Fitting an antibody to ribosomal protein uL23

How can a binder cover a patch of aromatic side chains while also satisfying the charges and exposed backbone beside it? That is the problem at this site on the large ribosomal subunit protein uL23, from the Terrabacteria group, and the binder facing it is an antibody Fv. All structures and outcomes here are computed predictions, not measurements.

Target sequence: MASAYDIVLKPIITENTMDLAQAKKYTFKVAKDATRTQVKNAVEQAFEVEVAKVNIVNVNGKAKRLGRTAGRTAAYKKAIVTLTENSKTIEFFESL

Starting design: VH: QVQLVQSGAEVKKPGASVKVSCKASGYTFTNGIMHWVRQAPGQGLEWMGRINIYYGLLKYAPRLQDRVTMTRDTSTSTVYMELSSLRSEDTAVYYCARTEGYKYDYWGQGTTVTVSS VL: DVVMTQSPLSLPVTLGQPASISCKSSQSLVGGRGKTLLNWFQQRPGQSPRRLIYENSKRASGVPDRFSGSGSGTDFTLKISRVEAEDVGVYYCMQRLKDLDTFGQGTRLEIK

Here is the predicted structure of the unmutated complex.
Amino acid sequence: MASAYDIVLKPIITENTMDLAQAKKYTFKVAKDATRTQVKNAVEQAFEVEVAKVNIVNVNGKAKRLGRTAGRTAAYKKAIVTLTENSKTIEFFESL
Amino acid sequence: QVQLVQSGAEVKKPGASVKVSCKASGYTFTNGIMHWVRQAPGQGLEWMGRINIYYGLLKYAPRLQDRVTMTRDTSTSTVYMELSSLRSEDTAVYYCARTEGYKYDYWGQGTTVTVSS
Amino acid sequence: DVVMTQSPLSLPVTLGQPASISCKSSQSLVGGRGKTLLNWFQQRPGQSPRRLIYENSKRASGVPDRFSGSGSGTDFTLKISRVEAEDVGVYYCMQRLKDLDTFGQGTRLEIK
């Protein structure tokens, strides 16, 4: 089995995603070909939590100027992972 | 084969600190969560905390959070547990234990820490 | 914190006879997906703990089928159908539902 970290690549940390984490919603960059089920299984394996649902967002690249040429930022897939009410938490965003 | 090998026994005085190591082998070190569990003589098991190896994320038992520090070194596949301001009631065997998914599948051999004046 | 309470704390048993160990939790251990996040561990004299049962009723690899777990909600039982000499030790229940893993106080099984 591929490592869970081949599916769930890194957390996406912004002011908004930190707010979502207070409600047990965690945002990750995921593999471009990841399915909701693959993300669910990877997050549960990696963090030993119970996932209630996964929302996938395909983020298109943005147009930008690269010197004298036009270009785009890289497209990527992100997942918003909602845990069950009774689940353990993922401590990325908790103050200690 | 998965192995967790812990550092040797320690004798400490009250007020000192102890740092116990747990070296992992036989699996991809960053895949999993390492827990620390201690057992005072003649007593039951007490969960001390966990570390997610990949990101270094920590959760400590509230009774200990002011005195316990857990770290990892991925270059040596080793986790550490440090307990400061030692008291006689900290005399115990300290275990590292690895979980995969929801299961405590592998335990270290234990490290005896004796705190005496 | 979820409190785990075991009974009895000491259990003398005759070889070949059944044994039964109770564990009660202060909160339901059924997760949001209906799994019961209760484990049983065995600690033989002088050894590290080893896992016997996970998810209330599933035997870990290498655990003899004379060990079984059952129960629901807050009341759980570990049964040994026929106690053997190698079963001497302390048995712990443990919950993994909430952020803090918590153990029962242990049940010492001895041969009479």

Numbering is sequential along each chain. Binder residues are marked VH or VL, and unmarked residues belong to the target. At the start, VH loops meet Tyr5, Phe47 and Glu48, while VL CDR3 lies along Asn86 to Thr89. Each variant is made from, and compared with, the best so far, called the working design.

VL Arg96, in CDR3, forms a salt bridge with Glu48 and a backbone hydrogen bond to Lys88, whose positive charge is close to its own. How does VL R96D affect the bound state?

Result: Its predicted stability is about the same, and the mutation is not kept. The aspartate only grazes Lys88, while VH His35 gains a hydrogen bond to Glu48. That bond and reduced repulsion may offset the lost salt bridge.

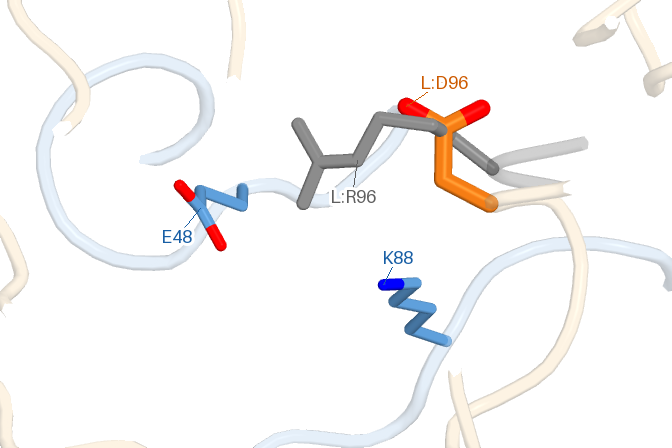
VL R96D beside Glu48 and Lys88, with the old side chain gray, the new one orange and target residues blue. Each close-up shows one of several predicted models, with close polar atoms joined by dashes; only those that persist from model to model count as bonds in the text.

VH Asn31, in CDR1, lightly brushes Ser3 and Tyr5. Does VH N31D tend to improve or spoil binding?

Result: It tends to spoil predicted binding and is dropped. The aspartate hydrogen-bonds to Ser3, which perhaps fails to repay the cost of drawing a charge partly out of water.

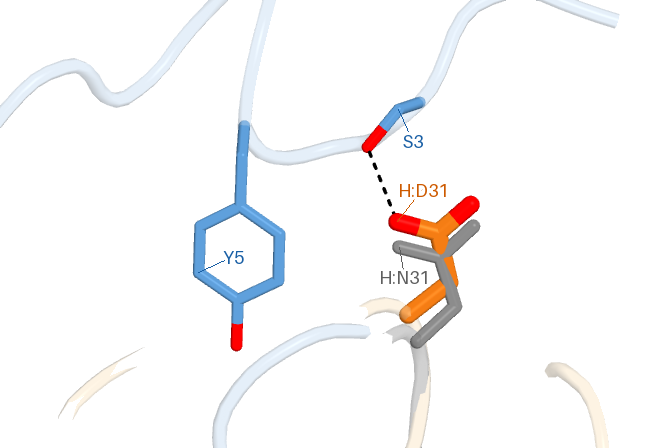
VH N31D beside Ser3 and Tyr5.

VH Leu58, in CDR2, scarcely reaches Glu91. Does the VH L58I variant gain or lose affinity?

Result: It gains predicted affinity and becomes the working design. The isoleucine rests against Ser95 and makes a backbone-to-backbone hydrogen bond with Phe93. Branching near the backbone favors an extended chain, which may encourage this pairing. Elsewhere, VH Arg50 gains a bond to the Thr89 backbone, and VH Gly32 replaces VH Asn52 as a bonding partner of Tyr5.

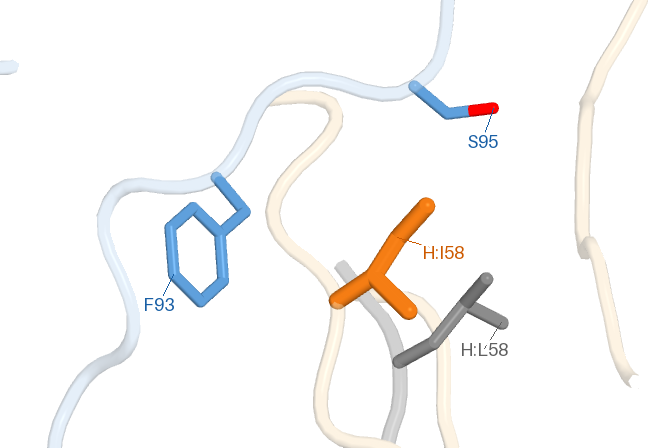
VH L58I beside Phe93 and Ser95.

VL Asp99, in CDR3, lies against Lys88 and hydrogen-bonds to the backbone and side chain of Thr89, but sits near the negative Glu91. Does VL D99T make a weaker binder?

Result: Yes, it is predicted to be weaker, so aspartate stays. Threonine makes only faint contact with these residues. The lost bonds to Thr89 probably matter more than the relief from repulsion.

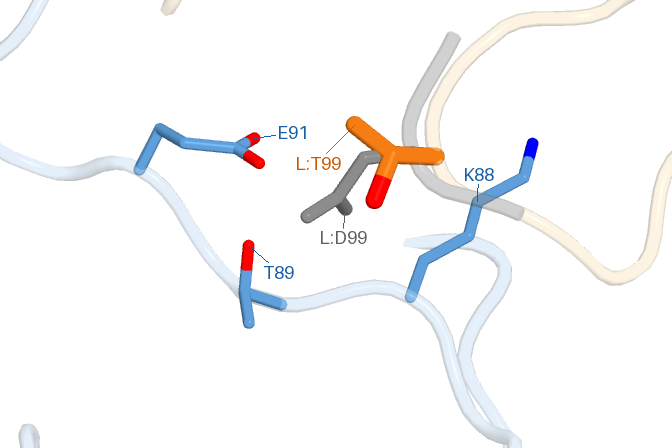
VL D99T beside Lys88, Thr89 and Glu91.

In CDR2, VH Tyr54 leans on Tyr5, and VH Leu57 touches Phe47, Glu91 and Phe92. Is VH Y54H/L57I an upgrade over the working design?

Result: No, it is a predicted downgrade, and neither mutation is kept. Both positions retain their partners and the isoleucine adds Ile90, but VH Arg50 loses its bond to Thr89. The effects of the two mutations cannot be separated.

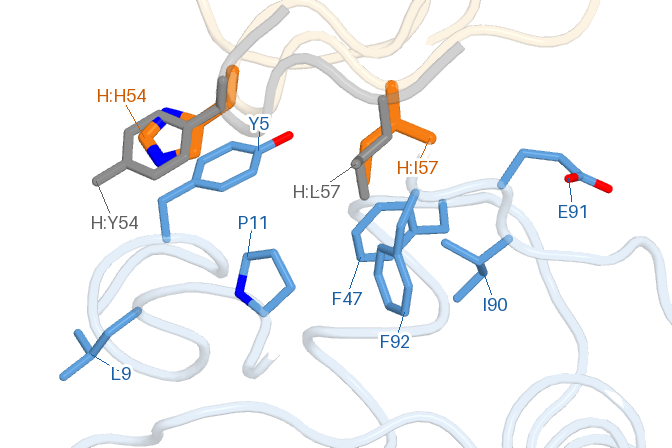
VH Y54H/L57I with target residues including Tyr5, Phe47, Ile90 and Phe92.

VL Arg96 still pairs with Glu48 and bonds through its backbone to Lys88. What does VL R96S do to the bound state?

Result: The modelled bound state is destabilised, so arginine stays. Serine keeps the backbone bond but gives up the salt bridge, apparently with nothing to compensate.

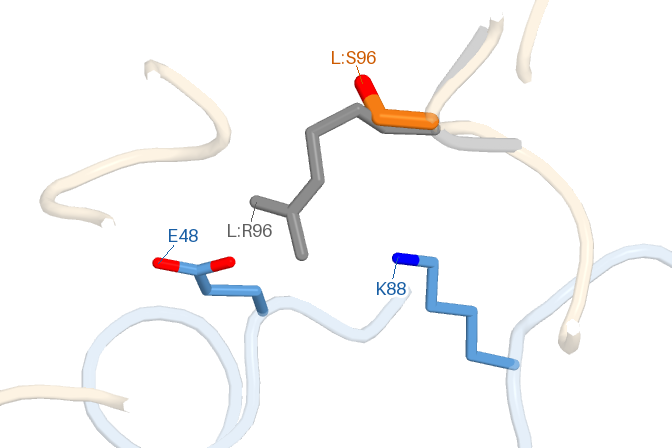
VL R96S beside Glu48 and Lys88.

In the two CDR3 loops, VH Gly101 skims Gln45 and Glu48, and VL Leu97 skims Asn86, Ser87 and Lys88. Does VH G101H/VL L97H improve or spoil binding?

Result: It spoils predicted binding badly and is discarded. The complex cannot be modelled reliably, so there are no new contacts to interpret. Crowding is possible, but either histidine, or both, could be responsible.

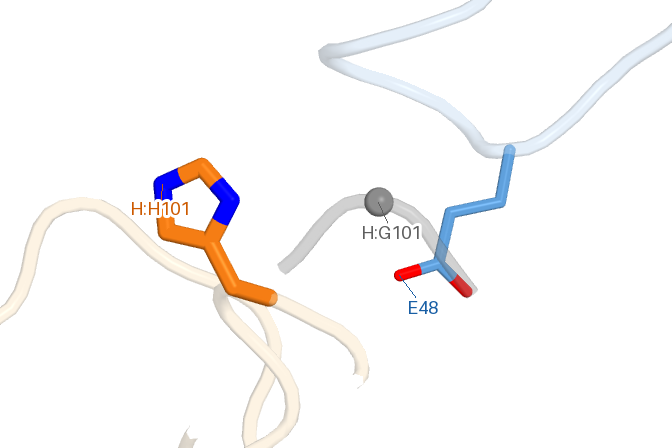
VH G101H near Glu48, with the variant laid onto the earlier design's pose.

VH Ile33, in CDR1, sits against Phe47 and Glu48. Does the VH I33W variant gain or lose affinity?

Result: It loses a great deal of predicted affinity and is dropped. No dependable bound arrangement emerges. A plausible reason is that tryptophan's double ring cannot fit the space that isoleucine fills.

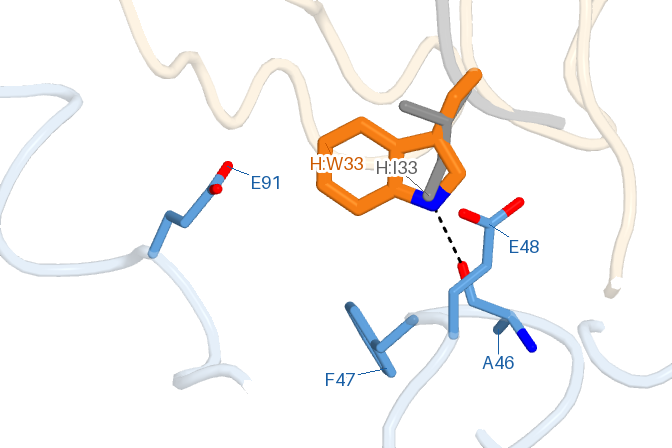
VH I33W with Ala46, Phe47, Glu48 and Glu91.

Next door, VH Gly32 hydrogen-bonds through its backbone to Tyr5. Does VH G32L weaken the binder?

Result: Yes, it is predicted to be far weaker, so glycine stays. Leucine finds no lasting contact, VH Asn52 comes off Phe47, and VL Arg33 comes off Glu50. Losses in both chains suggest that the added bulk distorts the loop and shifts how the Fv sits.

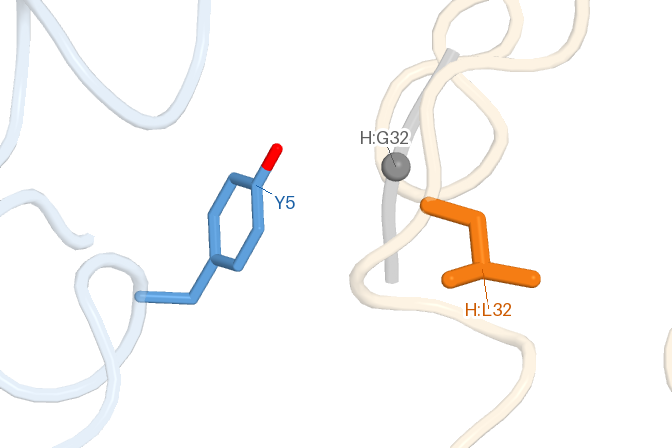
VH G32L near Tyr5.

VH Asn31 rests against Tyr5 in the working design. Is VH N31H an upgrade?

Result: Yes, it is a predicted upgrade and is carried forward. Histidine also rests on Tyr5, so the contacts alone do not explain the gain. Its flat ring may match the tyrosine better than a small amide does.

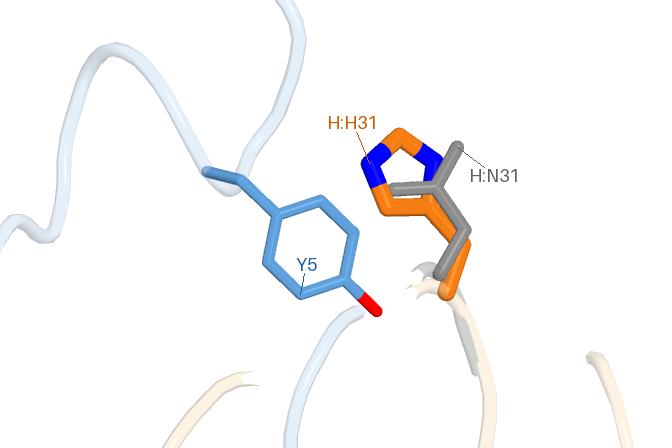
VH N31H beside Tyr5.

VH Lys59, in CDR2, lies against Glu91 and forms a salt bridge with it. How does VH K59G affect the bound state?

Result: Its computed stability is essentially unaltered, and lysine stays. Glycine hardly contacts Glu91. The salt bridge may be worth little, as often happens when water competes for both charges.

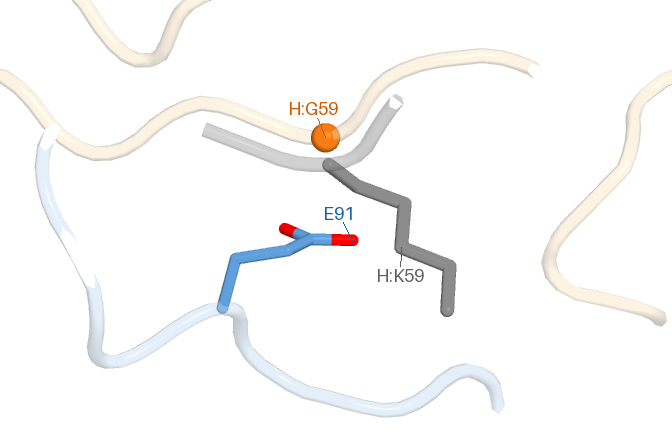
VH K59G beside Glu91.

VL Arg96 remains attracted to Glu48 while pressed against the like-charged Lys88. Does VL R96T tend to improve or spoil binding?

Result: It tends to improve predicted binding and joins the working design. Threonine keeps the backbone bond to Lys88, although VL Lys98 loses its own, and the backbones of VH Gly101 and VH Tyr102 now bond to Glu48. Removing arginine may pay only if Glu48 finds other partners and this position still holds Lys88. On earlier working designs, aspartate met just the first condition and serine just the second.

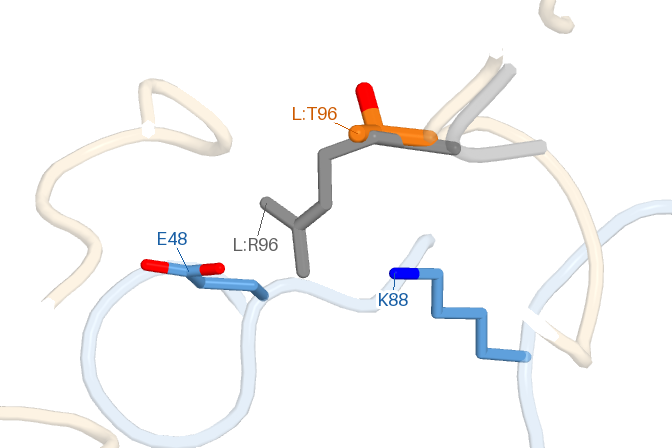
VL R96T beside Glu48 and Lys88.

VL Asp101, in CDR3, forms a salt bridge with Lys88. Does the VL D101W variant gain or lose affinity?

Result: Predicted affinity falls steeply, and aspartate stays. Tryptophan has no stable target contact, and both new backbone bonds to Glu48 vanish, as does the bond from VH Arg50 to Thr89. Lost charge pairing and added bulk probably both contribute.

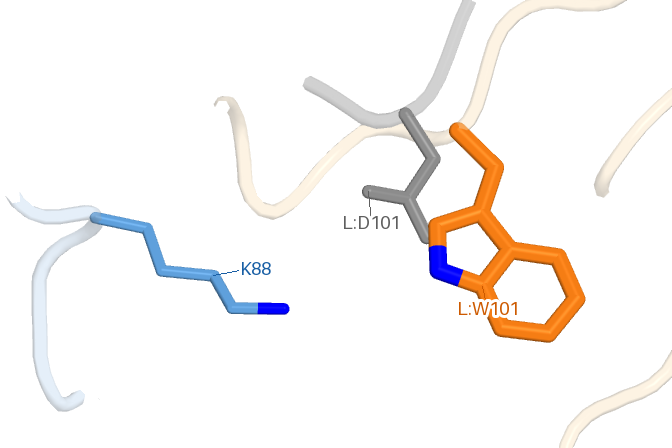
VL D101W near Lys88.

VH Tyr54 still leans on Tyr5. Does VH Y54N make a weaker binder?

Result: Not weaker in the prediction, just about equivalent, and tyrosine stays. Asparagine also lies against Tyr5, suggesting that this contact does not require an aromatic ring.

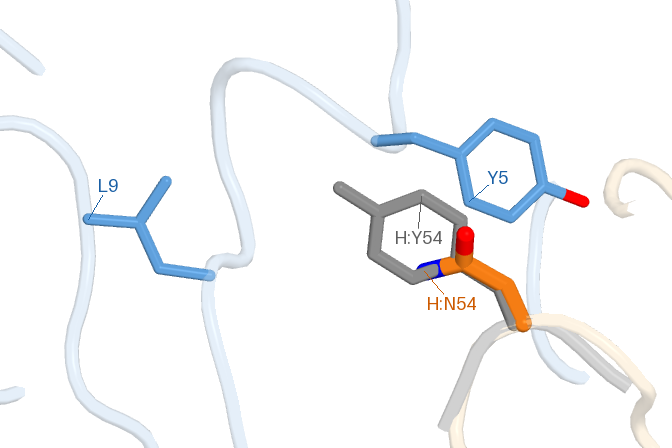
VH Y54N with Tyr5 and Leu9.

VH His31 is another neighbor touching Tyr5. Is VH H31Y an upgrade?

Result: No, it is a predicted sideways move, so histidine stays. Tyrosine keeps the contact, consistent with either flat ring serving here.

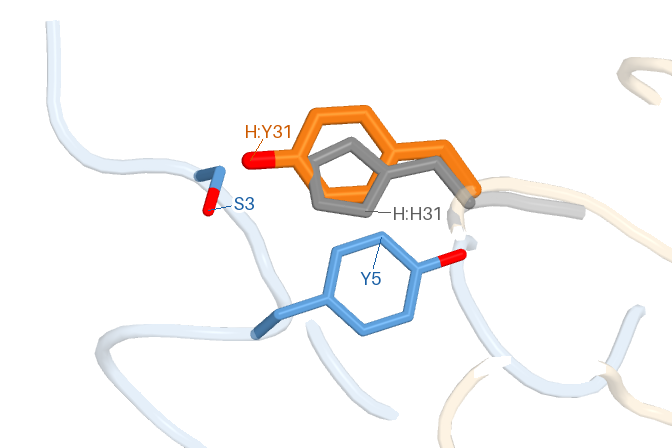
VH H31Y with Ser3 and Tyr5.

VH Y54I puts a branched aliphatic side chain where VH Tyr54 meets Tyr5. What happens to the bound state?

Result: The modelled bound state is destabilised, and the mutation is dropped. Isoleucine still touches Tyr5, but VH Tyr102 loses its backbone bond to Glu48. Since asparagine is tolerated, the trouble may be isoleucine's shape more than the missing ring.

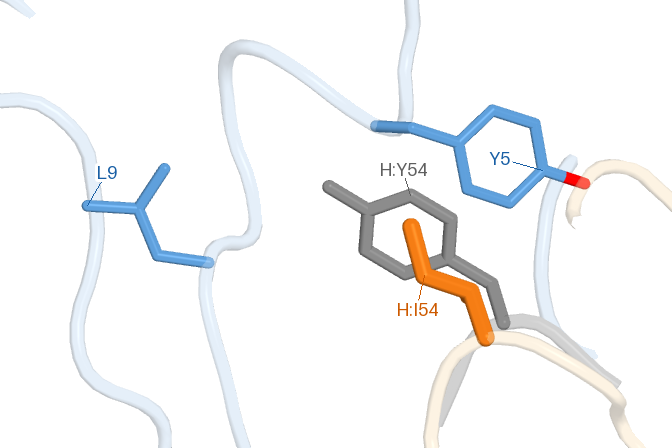
VH Y54I with Tyr5 and Leu9.

VH Leu57 now nestles among Pro11, Phe47 and Phe92. Does VH L57D improve or spoil binding?

Result: It spoils predicted binding severely and is discarded. The Fv docks differently, with the aspartate against Gln22 and hydrogen-bonded to Thr89. Burying a carboxylate in the original hydrophobic patch is probably too costly.

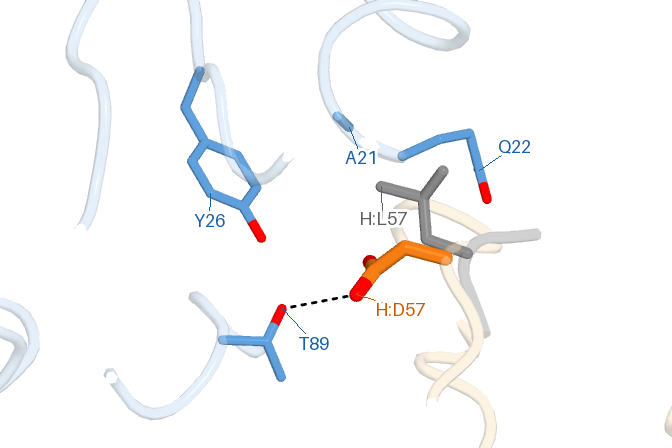
VH L57D with Ala21, Gln22, Tyr26 and Thr89, with the old binder laid onto the new pose.

VH Arg50, in CDR2, bonds to the Thr89 backbone but sits near the positive Lys88, while the VH Gly101 backbone bonds to Glu48. Does the VH R50H/G101N variant gain or lose affinity?

Result: It gains predicted affinity, and both mutations are kept. Histidine makes no persistent target contact, and asparagine preserves the backbone bond to Glu48. VH Lys59 trades its Glu91 salt bridge for a bond to the Thr89 backbone, while VH Leu57 adds contact with Glu94 and VH Ile58 with Phe93. Less repulsion at Lys88 may help, but neither mutation is tested alone.

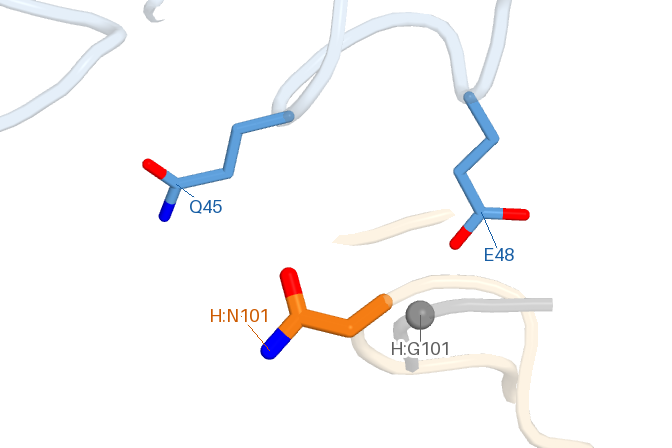
VH G101N beside Gln45 and Glu48.

This variant is the best overall. It carries VH N31H/R50H/L58I/G101N and VL R96T, has a confidently modelled interface, and is predicted to bind far better than the start.

Final design: VH: QVQLVQSGAEVKKPGASVKVSCKASGYTFTHGIMHWVRQAPGQGLEWMGHINIYYGLIKYAPRLQDRVTMTRDTSTSTVYMELSSLRSEDTAVYYCARTENYKYDYWGQGTTVTVSS VL: DVVMTQSPLSLPVTLGQPASISCKSSQSLVGGRGKTLLNWFQQRPGQSPRRLIYENSKRASGVPDRFSGSGSGTDFTLKISRVEAEDVGVYYCMQTLKDLDTFGQGTRLEIK

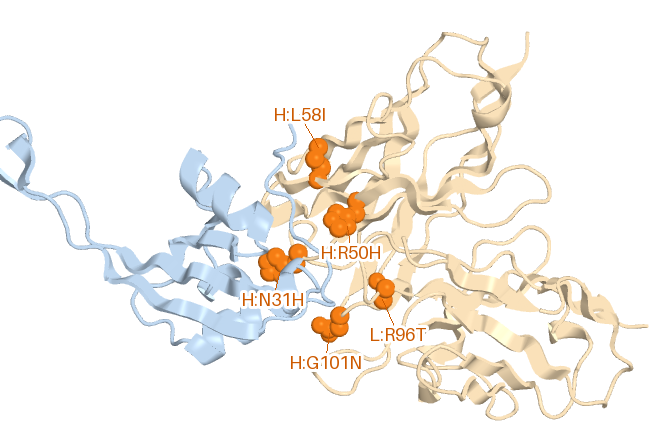
The whole final complex, with the target pale blue, the binder pale orange and side chains that differ from the start as orange spheres.

What, then, does this target want? On its hydrophobic patch, the predictions favor medium-sized aliphatic side chains, with VH Ile33 on Phe47 and VH Leu57 among Pro11, Phe47 and Phe92. Around Tyr5, they favor histidine or tyrosine at VH 31, glycine at VH 32, and tyrosine or asparagine at VH 54. They also favor isoleucine at VH 58, where the backbone pairs with Phe93.

On the polar side, the predictions favor VL Asp99 bonding to Thr89, VL Asp101 and VL Thr96 holding Lys88, and the VH CDR3 backbone satisfying Glu48. The salt bridge to Glu91 appears dispensable, and positive charge near Lys88 seems best removed, provided the hydrogen bonds around it are kept or replaced. The predictions argue against bulky replacements at VH 32, VH 33 and VL 101, isoleucine at VH 54, and negative charge at VH 31 or, especially, VH 57.